An antibody against a tetratricopeptide repeat protein

A surface built from helices mixes nonpolar side chains with charged groups, and leaves backbone free to hydrogen-bond mostly where the helices end. A partner must fit that surface while compensating the polar groups it strips of water. Here the target is a tetratricopeptide repeat protein and the binder an antibody Fv. Nothing is measured at the bench: structures and outcomes alike are computed.

Target sequence: MLSQILTQNPNDAFARYGLAMEYVSQKRIDEGLAEFDRLIELVPDYVPAYQMSAQTLVAAGRTEDAVARLHLGIATANRTGNQHALAEMEALREDLTA

Starting antibody: VH: QVQLQESGPGLVKPSETLSLTCTVSGFSISKRIWHWVRQAPGKGLEWLGVIFSSGFTWYNTPFTSRLTISVDTSKNQFSLKLSSVTAADTAVYYCARSVRQYLDHWGQGTLVTVSS VL: EIVLTQSPDFQSVTPKEKVTITCRASQSVGSNLHWYQQKPDQSPKLLIKHASTLHSGIPSRFSGSGSGTDFTLTINSLEAEDAATYYCQQGKMAPLTFGQGTKLEIK

A model of the two together, with the target as the first chain:
Amino acid sequence: MLSQILTQNPNDAFARYGLAMEYVSQKRIDEGLAEFDRLIELVPDYVPAYQMSAQTLVAAGRTEDAVARLHLGIATANRTGNQHALAEMEALREDLTA
Amino acid sequence: QVQLQESGPGLVKPSETLSLTCTVSGFSISKRIWHWVRQAPGKGLEWLGVIFSSGFTWYNTPFTSRLTISVDTSKNQFSLKLSSVTAADTAVYYCARSVRQYLDHWGQGTLVTVSS
Amino acid sequence: EIVLTQSPDFQSVTPKEKVTITCRASQSVGSNLHWYQQKPDQSPKLLIKHASTLHSGIPSRFSGSGSGTDFTLTINSLEAEDAATYYCQQGKMAPLTFGQGTKLEIK
Repeated sequence: MLSQILTQNPNDAFARYGLAMEYVSQKRIDEGLAEFDRLIELVPDYVPAYQMSAQTLVAAGRTEDAVARLHLGIATANRTGNQHALAEMEALREDLTA
Repeated sequence: QVQLQESGPGLVKPSETLSLTCTVSGFSISKRIWHWVRQAPGKGLEWLGVIFSSGFTWYNTPFTSRLTISVDTSKNQFSLKLSSVTAADTAVYYCARSVRQYLDHWGQGTLVTVSS
Repeated sequence: EIVLTQSPDFQSVTPKEKVTITCRASQSVGSNLHWYQQKPDQSPKLLIKHASTLHSGIPSRFSGSGSGTDFTLTINSLEAEDAATYYCQQGKMAPLTFGQGTKLEIK
């Protein structure tokens, strides 16, 4: 289902987000992160891609990469007015750099 | 002062679902990272999984098909459901908070017994 | 998965003696290794974080050292209340894992 949606509309942010999350749930971390990177490239204002990929990077032990991703996600959430995600990403960055 | 308290039924029948809630006081659950850990009687500590306030979860591999962790920020709570339980799931269940990957606050623990 | 192996499993010790407990990781965890004390019927209590940093409120007789794969918890002058089980835990990556535990008893 997700692959058919992406075949018809490669820029479907929700479908690509779902694919990335499915890879992560299967512990296929590199594939999940690649789909998040693709999503960010195609839809740069899609805040969930930054937040979820950062959390994935934390779980994978890639803390420096997670902090770098959070920096971009925080800027994006602030620019787009997403105060809820902004607060959550700032709290995670504080936790990782404390 | 941060406090965590587990609550839920102490007895669960085999094949049913174990359900626990951790209530957090003195600190907002929307910050930090939240964990479930268990300890079978006389045994060591076993990490079950983690939840971020966003709802992002990561489960320990043996539990991936049976475990659900969820968060309710409006109640300052997070929860555990473990389906299809057996006697092997009898344990003290702890909720805990992490800071920079160490667990600095733990609940007092609640014993859950799986028995027919 | 990172396996943590503690040594010894059990030790009977005399008050005021120095006690050393080791934890070996199956792969490097850097400094992301933490120590807990658990007394009977109680939840674990954080002692040492990030290999060597004493947690707030913990007596200075406790100390930790090591990095990478080899870590040590030291109790420099054992007191009777230190009778407990001690666990190491790695926080480098999920799944978080614990050592099997080291039980200290007082002679």

H: and L: mark the antibody's heavy and light chains, each numbered sequentially. Residues without a prefix belong to the target.

The first step puts threonine in place of H:Ser54, a CDR-H2 residue that hydrogen-bonds to Gln55. The variant is predicted to bind worse. Threonine keeps the bond and adds contact with Met52, but L:Lys92 loses its hydrogen bond to the Gly61 backbone. The added methyl may nudge the antibody out of position.

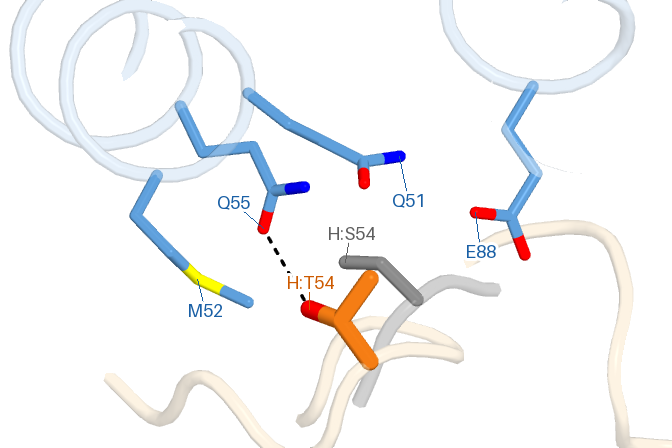
Threonine in place of H:Ser54 near Met52 and Gln55, with the old side chain gray, the new one orange and target residues blue. Dashes in these pictures mark polar contacts in a single prediction; the text follows the consensus of the predictions, so the two can differ.

The next step pairs lysine in place of H:Ile33 with serine in place of L:Ala94. The isoleucine, in CDR-H1, grazes Leu92 and Asp95; the alanine, in CDR-L3, rests on Ala59 and hydrogen-bonds to it backbone to backbone. This is expected to be a much weaker binder. The antibody docks differently, with lysine bonding to the backbone of Asp95, Leu96 and Ala98, and serine to that of Gly61. The step cannot separate their effects.

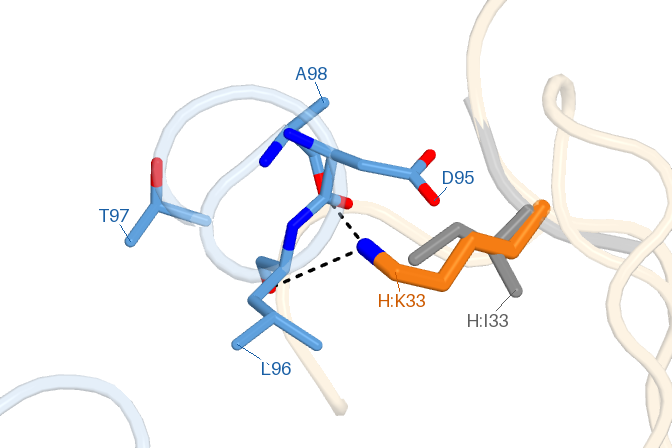
Lysine in place of H:Ile33 near Asp95, Leu96 and Ala98, with the old binder superimposed on the new pose.

Phenylalanine in place of H:Trp58 changes a CDR-H2 ring that lies against Lys27, Ile29 and Ala59. Predicted binding is worse. The same neighbors remain in contact, so the smaller ring probably covers them less fully.

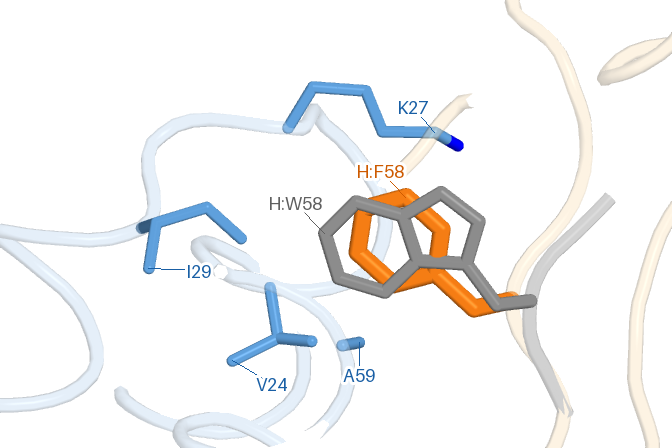
Phenylalanine in place of H:Trp58, with Lys27, Ile29 and Ala59.

Threonine then goes in place of H:Lys31, in CDR-H1, which only brushes Ala91. The antibody is predicted to bind far worse. It cannot be placed reliably on the target, and so faint an original contact does not explain why.

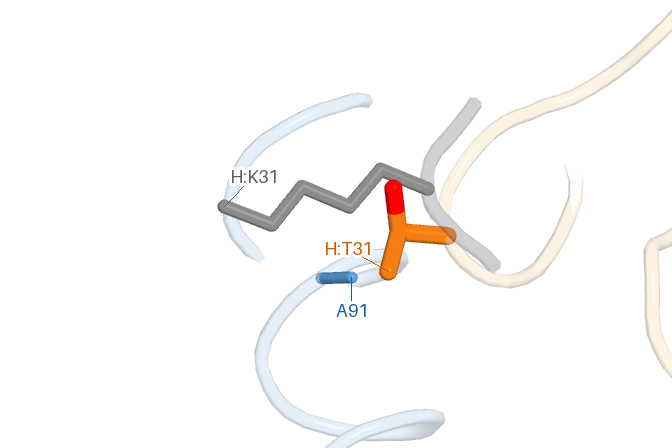
Threonine in place of H:Lys31, with Ala91.

Another step combines proline in place of H:Ser53, a CDR-H2 residue just within reach of Glu88, with serine in place of L:Ala94, the partner of Ala59. A much stronger binder is expected, and it becomes the working design. Both positions keep their contacts, which leaves the gain unexplained. Proline restricts backbone rotation and might steady the loop, but neither replacement can yet take the credit.

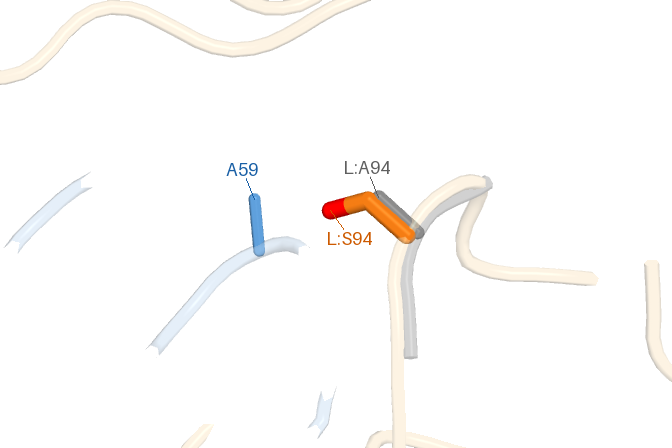
Serine in place of L:Ala94, with Ala59.

Serine in place of H:Pro53, at the fringe of Glu88, reverses one of those replacements while leaving L:Ser94. The result is predicted to bind far worse. Serine grazes Glu88 just as proline does, so the proline's contribution, now isolated, probably lies in shaping the loop that carries H:Phe52, H:Ser54 and H:Phe56.

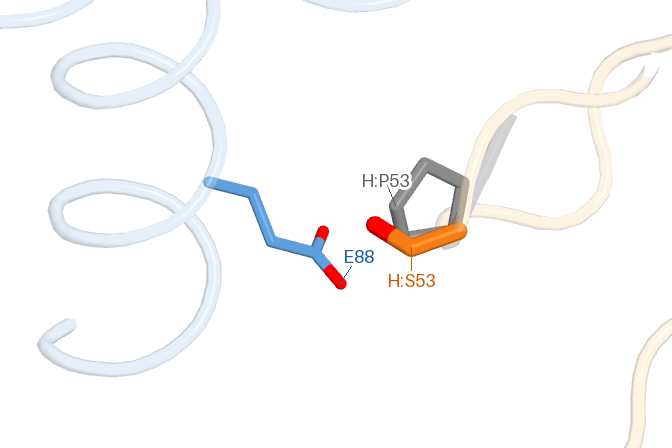
Serine in place of H:Pro53, with Glu88.

Methionine next goes in place of both H:Lys31, which skims Ala91, and H:Ser54, which bonds to Gln55. The pair is expected to make a much weaker binder. H:Met31 meets Ala87 and Glu88, H:Met54 meets Gln51 and Glu88, and H:Phe52 trades Leu92 for Val58. The new packing may fail to repay the lost Gln55 bond, though either replacement could be responsible.

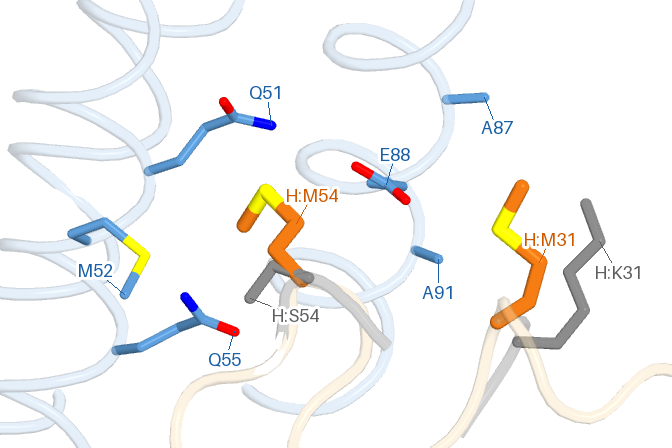
Methionines in place of H:Lys31 and H:Ser54, with Gln51, Gln55, Ala87 and Glu88.

Lysine in place of H:Ile33, which lightly touches Leu92 and Asp95, is now tried alone on the working design. It is predicted to bind better and is carried forward. Lysine forms a salt bridge with Asp95, the likely source of the gain. H:Arg32 settles against Asp95, H:Phe52 against Val58 and H:Arg100 against Leu96, while H:Phe56 leaves Met21, Met52 and Thr56. Only H:Pro53 distinguishes this antibody from the earlier lysine variant, suggesting that the charge helps once CDR-H2 holds the pose.

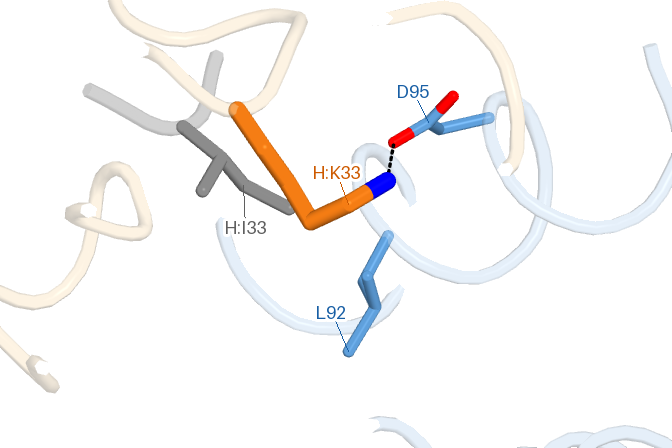
Lysine in place of H:Ile33, with Leu92 and Asp95.

Arginine in place of H:Val99 comes together with glutamine in place of L:Met93. The valine, in CDR-H3, brushes Asp95 and Ala98; the methionine, in CDR-L3, skirts Ala59, Ala60 and Gly61. Predicted binding is about the same, and neither is kept. Arginine lies against Ala98 and bonds to its backbone, H:Arg100 gains a bond to the Thr97 backbone, and glutamine stays peripheral. Bonds at the target's chain end may offer little that water does not.

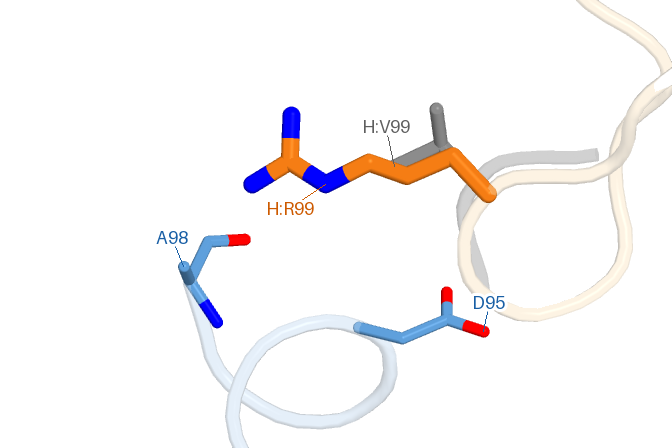
Arginine in place of H:Val99, with Asp95 and Ala98.

Tyrosine in place of H:Lys33 exchanges the salt-bridge partner of Asp95. The variant is expected to bind about equally well, so lysine stays. Tyrosine hydrogen-bonds to Asp95 and lies against it and Leu92. H:Phe56 regains Met52 and Thr56, while H:Arg100 loses its backbone bond to Asp95. A neutral donor with added packing can apparently stand in for the charge.

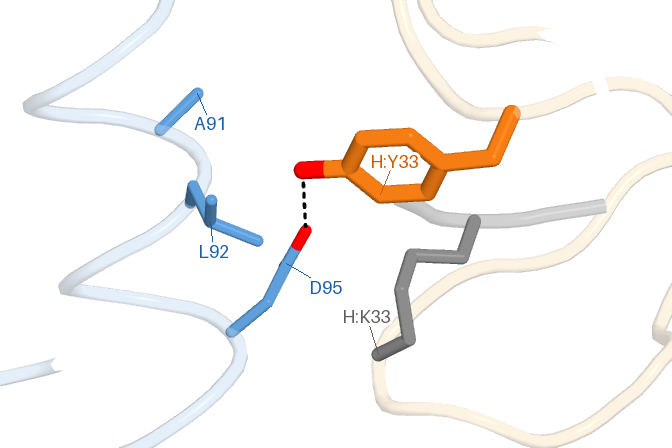
Tyrosine in place of H:Lys33, with Ala91, Leu92 and Asp95.

The following step sets asparagine in place of H:Phe56, whose ring rests on Val24 and Gln55. Binding is predicted to be far worse. Asparagine merely grazes Asp95, and Lys27 loses both its contact with H:Trp58 and its bond to the H:Tyr59 backbone. A small amide presumably cannot supply the nonpolar surface that seats this loop.

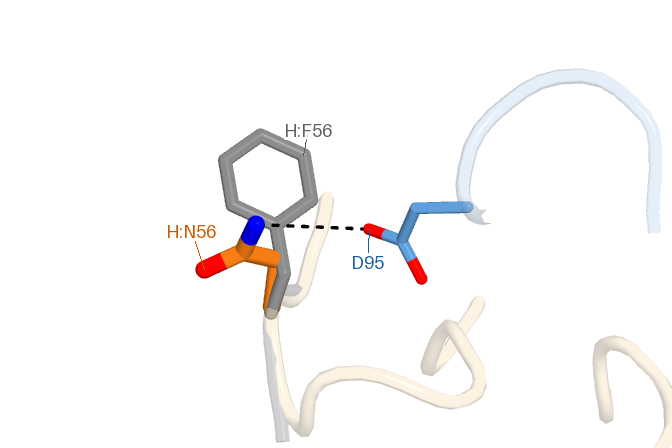
Asparagine in place of H:Phe56 near Asp95, with the old binder superimposed on the new pose.

Valine in place of H:Trp58 returns to the side chain spanning Lys27, Ile29 and Ala59. A much weaker binder is expected. No dependable docking arrangement emerges. Together with the phenylalanine result, this suggests that the patch needs the breadth of the indole.

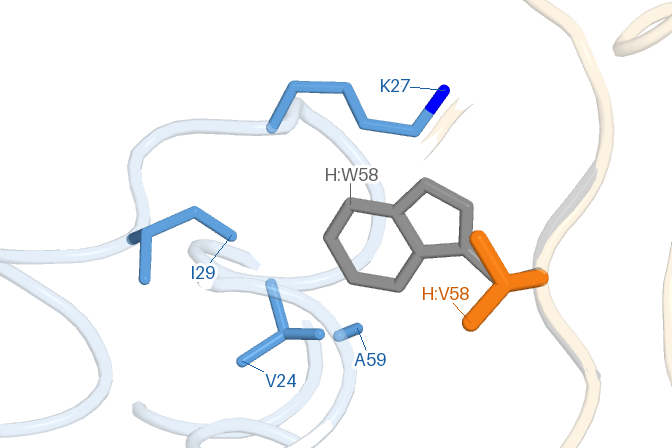
Valine in place of H:Trp58 near Lys27, Ile29 and Ala59, with the variant superimposed on the earlier design's pose.

Lysine goes in place of H:Arg100, a CDR-H3 residue that bonds through its backbone to Asp95, leans on Leu96 and hydrogen-bonds to the Ala98 backbone. This antibody is predicted to bind far worse. It adopts another pose, with lysine scarcely reaching Ala98. Since the charge is conserved, the flat shape and hydrogen-bonding reach of the guanidinium probably matter.

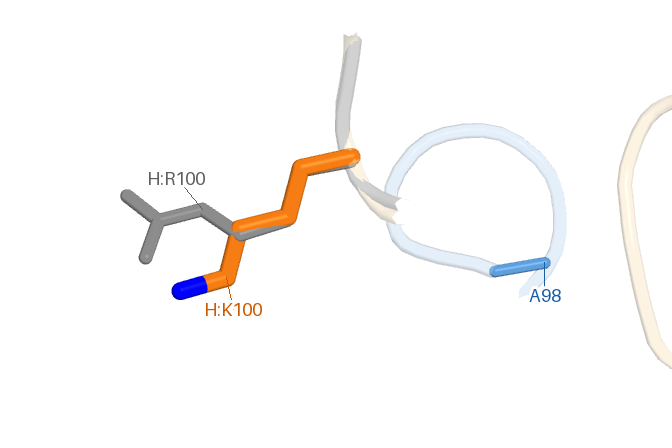
Lysine in place of H:Arg100 near Ala98, with the old binder superimposed on the new pose.

Alanine in place of L:Ser94 restores the original residue against Ala59. Predicted binding is essentially unchanged, and serine remains in the working design. Alanine keeps the packing and backbone bond with Ala59, although H:Tyr59 loses its bond to Lys27. The serine hydroxyl seems dispensable, as befits a bond made by the main chain.

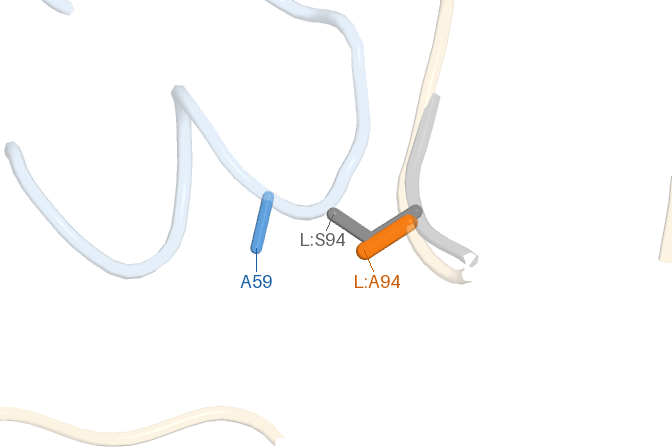
Alanine in place of L:Ser94, with Ala59.

Arginine in place of H:Phe56 again changes the residue lying on Val24 and Gln55. The variant is expected to be a much weaker binder. The pose shifts, and arginine meets Ala91 and forms a salt bridge with Glu94. That ion pair apparently cannot make up for the ring's lost fit.

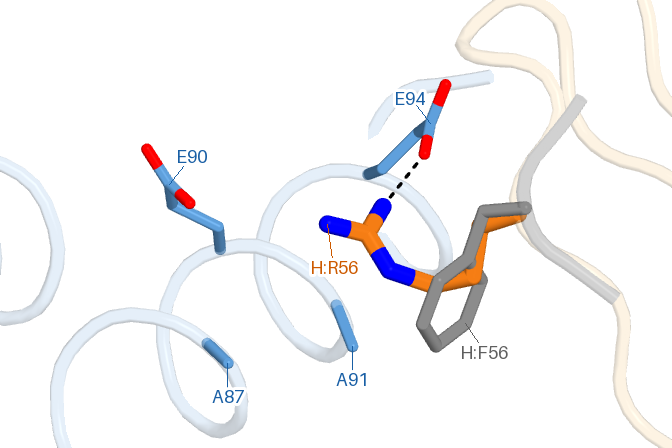
Arginine in place of H:Phe56 near Ala91 and Glu94, with the old binder superimposed on the new pose.

The best design overall carries lysine in place of H:Ile33, proline in place of H:Ser53 and serine in place of L:Ala94. It is predicted to bind far better than the starting antibody, and its interface is modelled with confidence.

Final antibody: VH: QVQLQESGPGLVKPSETLSLTCTVSGFSISKRKWHWVRQAPGKGLEWLGVIFPSGFTWYNTPFTSRLTISVDTSKNQFSLKLSSVTAADTAVYYCARSVRQYLDHWGQGTLVTVSS VL: EIVLTQSPDFQSVTPKEKVTITCRASQSVGSNLHWYQQKPDQSPKLLIKHASTLHSGIPSRFSGSGSGTDFTLTINSLEAEDAATYYCQQGKMSPLTFGQGTKLEIK

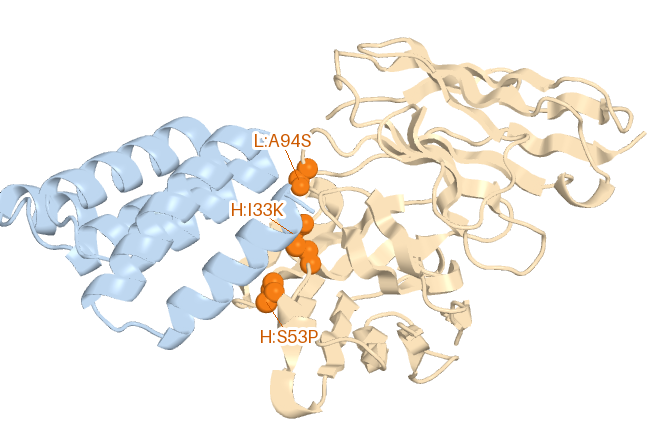
The whole final complex, with the target pale blue, the antibody pale orange and side chains that differ from the start as orange spheres.

The predictions favor an aromatic CDR-H2: H:Phe52 on Gln55, Val58 and Leu92, H:Phe56 on Val24 and Gln55, and the broad H:Trp58 across Lys27, Ile29 and Ala59. Among these rings they favor H:Pro53, probably for loop shape, and the small H:Ser54 as a partner for Gln55. At the target's C-terminal end they favor arginine at H:100 and, with the proline present, lysine or tyrosine at H:33 to engage Asp95. Either alanine or serine serves at L:94, where the backbone bonds to Ala59.

They disfavor smaller side chains at H:58, polar or charged ones at H:56, lysine at H:100 and added bulk at H:54, and they argue for leaving H:Lys31 alone. Added contacts are worth little if they cost the pose that keeps these groups against the target.